# Fitting a minibinder to the helices of an ArsR-type protein

A patch of leucine, valine, alanine and proline poses an awkward chemical problem. These side chains offer no charges to pair with and no hydrogen bonds, so a partner has to recognize them largely by shape. Such a patch, with a few serines mixed in, is the site on our target, a bacterial HTH arsR-type domain-containing protein.

The target sequence: MTPRKYHHPNPDEISLPRVLAALSDPTRLEMICRLADGQEHDSLELADDLPRSTLTYHTRMLREAGMTWTRSEGRACLIRLRREDLDELFPGVLAAVLASADSREAQE

The starting design, a 63-residue minibinder: SMNFYERIMINAIRFALRYFLRQGKVEEAYDLALEFREIFKDNPNLYRFIERLIRIVERRMRQ

Predicted structure:
């Protein structure tokens, strides 16, 4: 019996500087890119070859910044992007970040 | 010379400040820029960029 309750900030607690600080890490930026399809993903799918504790740290940083919803399902940790909230609070910012990330692959 | 991550952050920071400036919220843009400077104080490329933006916002505050 280990139910996980994840605490998510209310929209009025989300600040843009803290959102960008959460994205100030290459691992977390990549995790957001993997979540960009708007679907729920197992946390294990968000990064390659990370220790469980490191993965948990990064998912916590995203959650506490208000960028992601997290829920448990059995032993899985399911994560999705709070895109609608972020787009309402900070129109265009998330899209700009994601577009810049996609251009990396096109700019070879 | 900026890396890819730094270019993403610059674009996001510029977009965020422009969002407030286009609404005439110059003091809010200034406060936001100061928060960005503190957050990125250990990244010289981002810090220099943010300092340049702060000067632009300060000029707008005097108009």

All structures and binding outcomes here are computed predictions, not laboratory measurements.

The binder's first helix lies against target residues including Leu20, Leu23, Val93 and Val97, while its second covers the stretch from Pro17 to Ser24. Each variant makes one substitution in the best design so far and is ranked against it.

## The first helix and its neighbors

What happens to binding when F4D goes in? Predicted binding stays about the same. The binder's Phe4 rests against target Ala101, whereas aspartate meets target Arg104. Trading a nonpolar contact for an oppositely charged neighbor may be an even exchange. Phe4 stays.

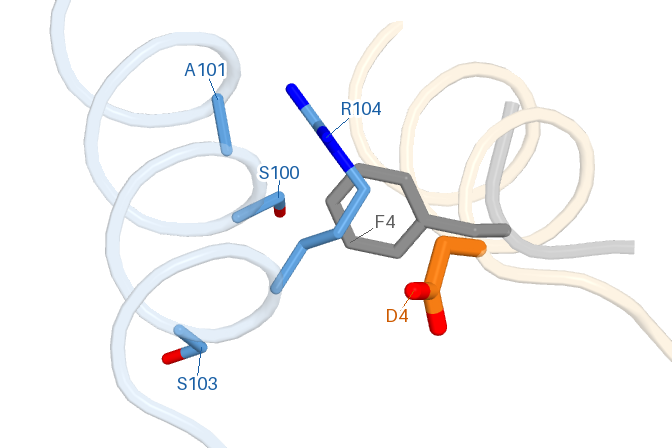
F4D near target Ala101 and Arg104, with the old side chain in gray, the new one in orange and target residues in blue. Each close-up shows one of several predicted models, with close polar atoms joined by dashes; a bond that most other predictions lack is treated as absent in the text.

Would you agree that F15V makes a better binder? The prediction says it is about equal. The binder's Phe15 spans target Pro91, Gly92 and Val93, and the smaller valine keeps the latter two. Reaching the proline from here seems to add little, but the starting design remains in place.

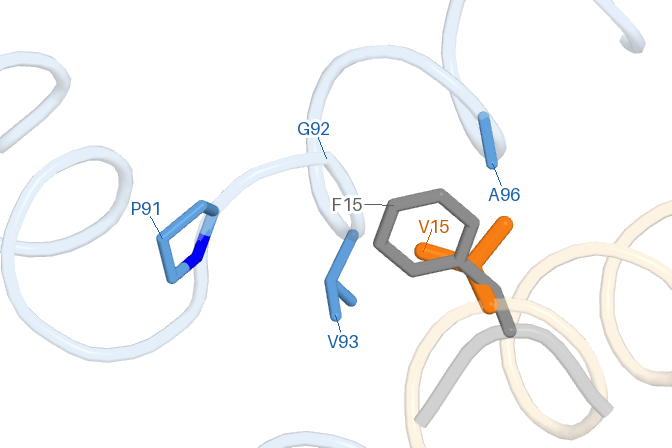
F15V beside target Pro91, Gly92 and Val93.

Is the A12Y variant a stronger or weaker binder? Weaker, as modelled. The binder's Ala12 sets its methyl group against target Leu20. With tyrosine, the complex cannot be placed reliably, and a reasonable inference is that the ring needs more room than this spot offers.

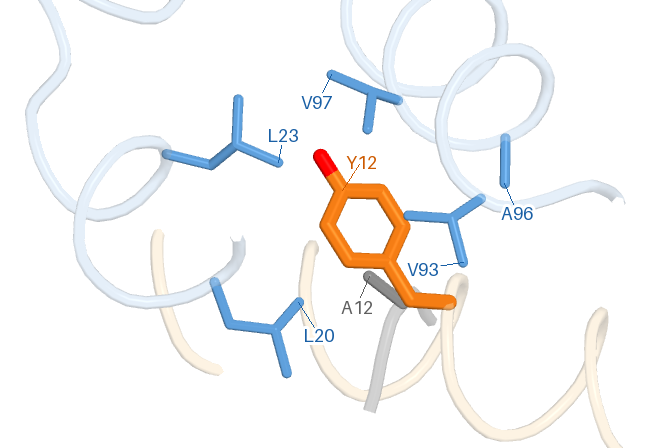
A12Y among target Leu20, Leu23, Val93 and Val97.

## Pro17 and Ser100 on the target

Is E35L a gain, a loss or neutral? A predicted loss. Glu35, on the binder's second helix, leans on target Pro17. Leucine looks like a natural partner for a proline ring, yet the variant has no dependable bound arrangement. Perhaps the position needs a charged tip that is comfortable in water.

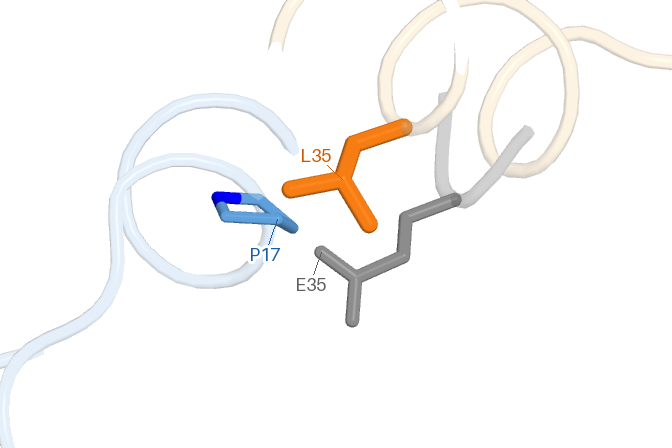
E35L next to target Pro17.

Does N11H improve binding, or is it a liability? Neither, since the computed result is about level. The binder's Asn11 forms a hydrogen bond with target Ser100, which histidine only grazes. That bond appears dispensable, possibly because water can satisfy the same groups. Asn11 is kept.

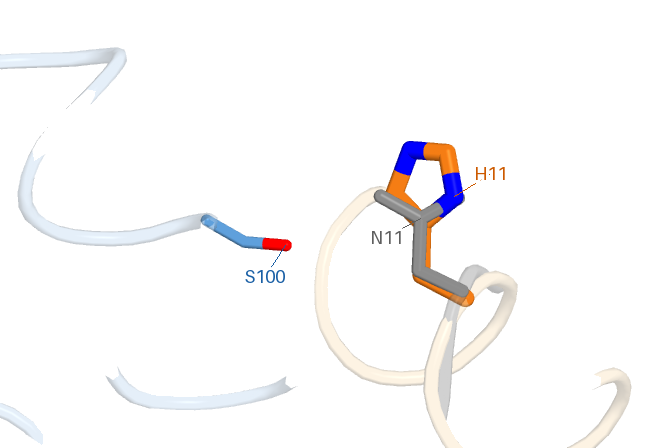
N11H next to target Ser100.

## The nonpolar face of the first helix

How does binding respond to M9D? It is predicted to decrease. The binder's Met9 lies against target Leu23, and with aspartate the binding geometry becomes uncertain. Burying a carboxylate beside leucine would strip away its water without supplying a polar partner, a likely source of the penalty.

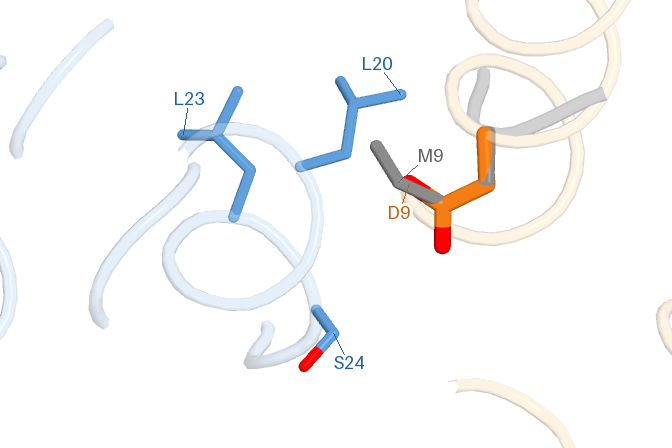
M9D laid onto the earlier design's pose, near target Leu20, Leu23 and Ser24.

Is it fair to call I8W an improvement? No, it is expected to bind worse. The binder's Ile8 nestles among target Val97, Ser100 and Ala101. The tryptophan variant yields no trustworthy placement, suggesting that a broad, rigid ring fits poorly against these turns of helix.

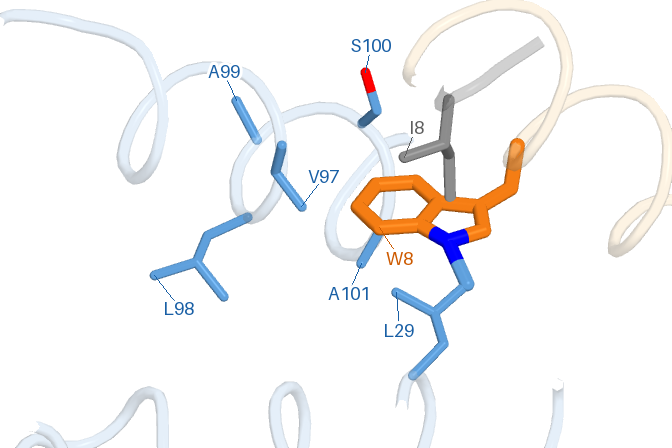
I8W with target Leu29, Val97, Ser100 and Ala101.

Does M9I make the binder stronger or weaker? Stronger, by prediction, and this variant becomes the best design so far. Isoleucine touches target Leu23 just as methionine does, so the contacts alone don't explain the gain. A compact, branched side chain may fill the space better, or give up less freedom of motion on binding. Ile9 is carried forward.

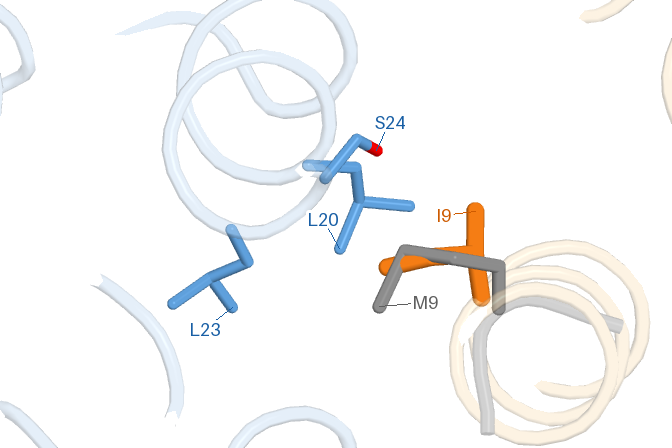
M9I beside target Leu20, Leu23 and Ser24.

Should I8L count as a gain, a loss or neutral? A loss in modelled binding. Leucine keeps target Val97 and Ser100 but exchanges Ala101 for Leu29, and the binder's neighboring Ile9 loses its contact with target Leu23. Since leucine and isoleucine are isomers, this points to shape: moving a branch seems enough to unsettle the packing next door.

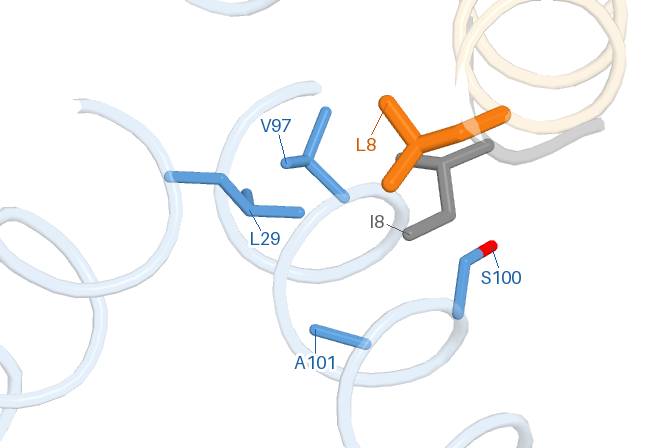
I8L among target Leu29, Val97, Ser100 and Ala101.

## Along the target helix from Leu16 to Leu23

Is E35I a help or a liability? A serious liability, with far worse predicted binding. The binder's Glu35 contacts target Pro17, while the isoleucine variant has no well-defined position on the target. As with leucine here, removing the charge may cost more than a nonpolar side chain can repay.

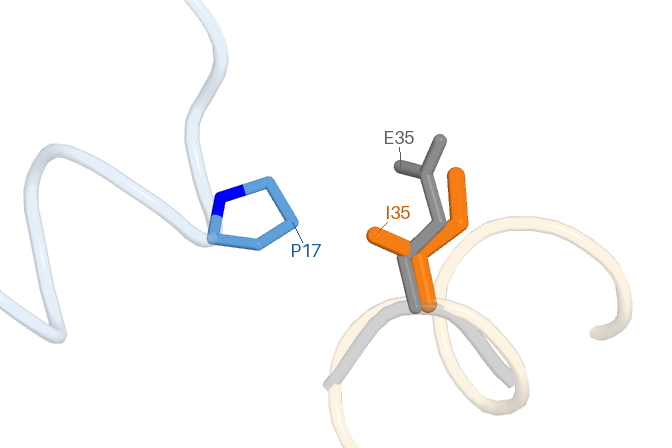
E35I next to target Pro17.

What does I13M do to binding? Computed binding decreases. The binder's Ile13 only brushes target Leu20, and methionine does the same, so the contacts leave this result unexplained. Ile13 stays.

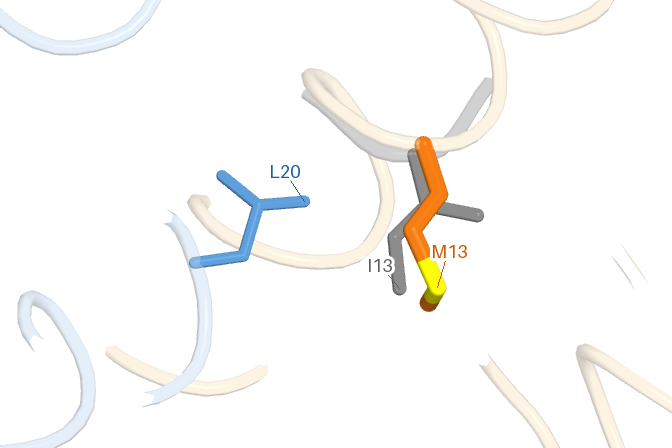
I13M near target Leu20.

Would you expect I9L to beat the best design so far? It falls short, with weaker predicted binding. The binder's Ile9 meets target Leu23, whereas leucine shifts to target Leu20 and Ser24. Taken with methionine and aspartate, this suggests that position 9 rewards both nonpolar character and isoleucine's particular shape, branched close to the backbone.

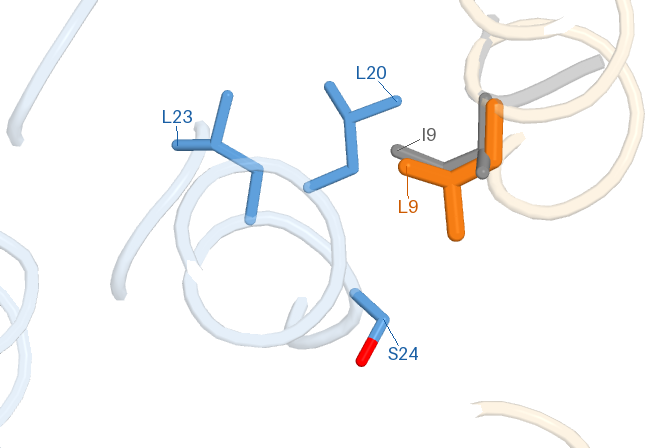
I9L beside target Leu20, Leu23 and Ser24.

Is binding stronger or weaker with A16L? Much weaker, according to the prediction. The binder's Ala16 makes only glancing contact with target Leu16 and Val93, which could be read as a gap waiting to be filled. With leucine, though, no convincing complex emerges. The space is probably too tight for the added carbons.

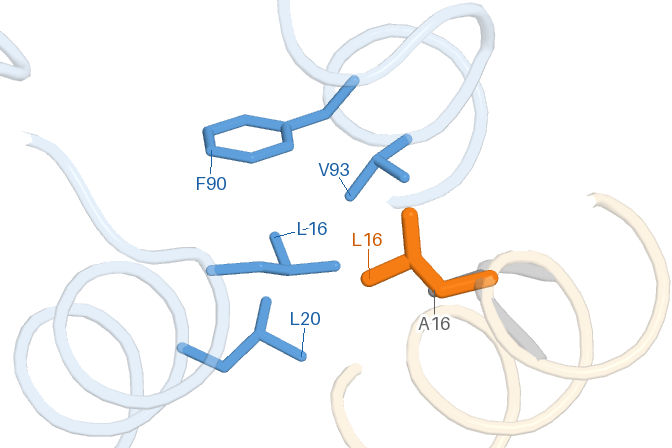
A16L laid onto the earlier design's pose, near target Leu16, Leu20, Phe90 and Val93.

## The binder's N-terminal end

Where does N3T fall: gain, loss or neutral? It is computed to be neutral. Binder position 3 sits in a loop, where neither asparagine nor threonine holds a lasting contact with the target. The adjacent Phe4 loses a contact with target Arg104 at no evident cost. The substitution is not carried forward.

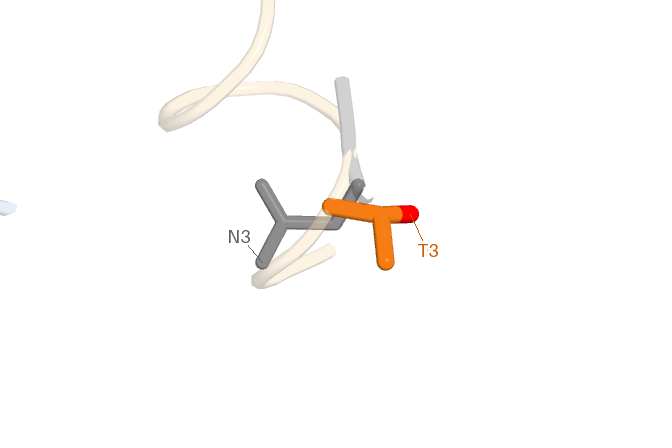
N3T, with no target residue close enough to be drawn.

Does I8Y help binding or hurt it? It hurts predicted binding badly. The fit of the binder's Ile8 against target Val97, Ser100 and Ala101 gives way to an unresolved binding mode. Tyrosine, tryptophan and leucine all trail isoleucine, so this surface appears to select for a specific contour more than for bulk.

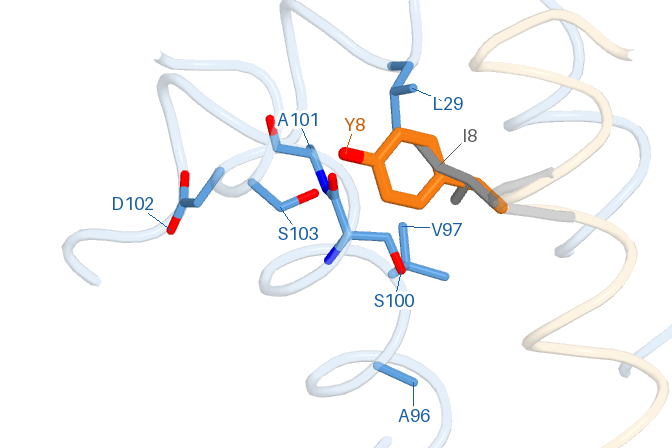
I8Y laid onto the earlier design's pose, near target Leu29, Val97, Ser100 and Ala101.

## The second helix and the far end of the first

What becomes of binding with E35F? It drops sharply in the prediction. An aromatic ring can stack on proline, but replacing the binder's Glu35 beside target Pro17 leaves no reliable structure in which to see that happen. Leucine, isoleucine and phenylalanine differ in shape and share a lack of charge, which strengthens the inference that glutamate's polar end matters.

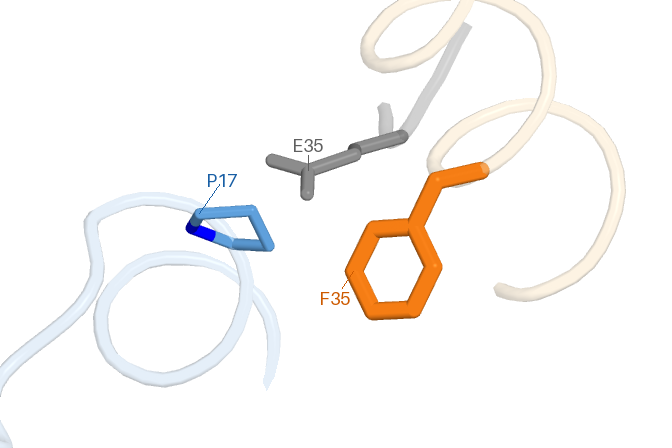
E35F next to target Pro17.

Can L32F be called a better binder? No, it is modelled as far worse. The binder's Leu32 also presses against target Pro17, and with phenylalanine the way the proteins meet is left in doubt. Both side chains are nonpolar, so the larger, flatter shape is the likely problem.

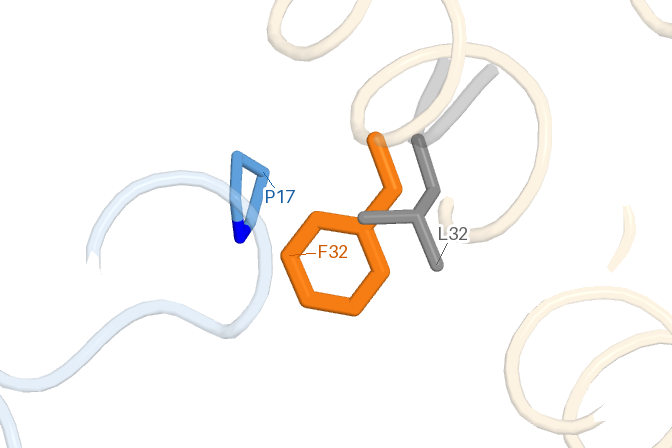
L32F next to target Pro17.

Is the F20K variant stronger or weaker than the best design so far? Far stronger, as predicted, and Lys20 is kept. Neither phenylalanine nor lysine at this position on the binder's first helix makes sustained contact with the target. Over on the second helix, however, the binder's Ile39 gains a contact with target Arg18.

The effect therefore seems indirect. Lysine is at ease in helices and in water, and putting it in place of an oily ring might favor a fold that presents the binding face better. The contacts do not establish that mechanism.

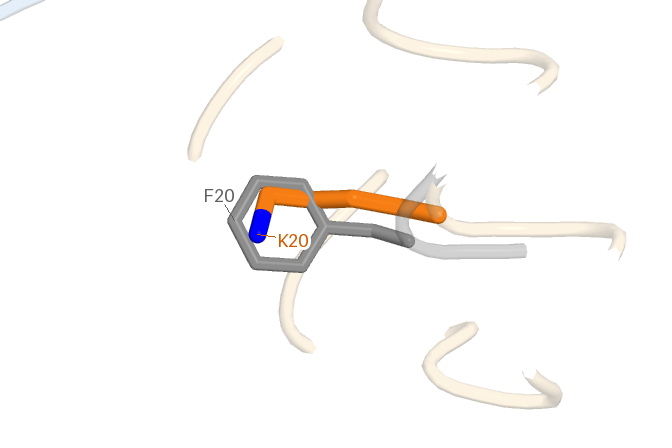
F20K, with no target residue close enough to be drawn.

## The whole interface

The best design overall is M9I/F20K, which is predicted to bind far better than the start.

Its sequence: SMNFYERIIINAIRFALRYKLRQGKVEEAYDLALEFREIFKDNPNLYRFIERLIRIVERRMRQ

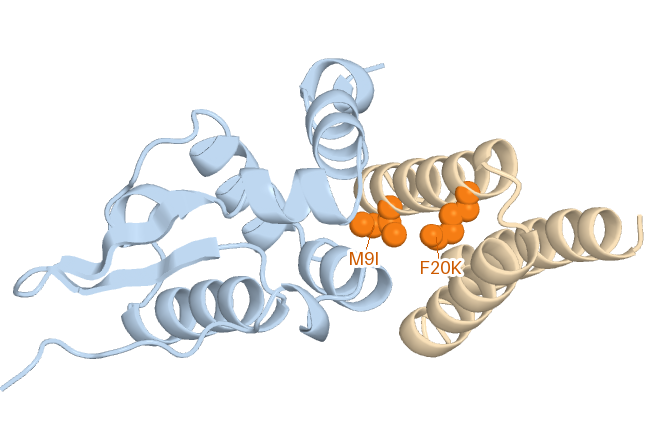
The final complex, with the target in pale blue, the binder in pale orange and the M9I/F20K side chains as orange spheres.

In this confidently modelled complex, two binder helices share the work. On the first, Ile8 contacts target Leu29, Val97, Ser100 and Ala101, Ile9 meets target Leu23 and Ser24, and Ala12 sits against target Leu20. On the second, Leu32, Glu35, Phe36 and Ile39 surround target Pro17, while Phe40 covers target Leu20 and Ala21. The binder's Tyr5 and Tyr19 extend the interface to target Pro26 and Pro91 respectively. Those tyrosines, along with Phe36, Ile39 and Phe40, are never varied, so their importance rests on contacts alone.

The predictions favor a binder with closely fitted nonpolar side chains: isoleucine at positions 8, 9 and 13, alanine at 12 and 16, and leucine at 32. They also favor charge in particular places, with glutamate at 35 and lysine at 20, away from direct contact. Positions 3, 4, 11 and 15 each tolerate the one alternative tried.

The same predictions argue against enlarging the alanines, putting aromatic rings at 8 or 32, placing aspartate at 9, or making position 35 nonpolar. Even swapping isoleucine for leucine at 8 or 9 is disfavored, so on this target a side chain appears to need the matching shape as well as the matching chemistry.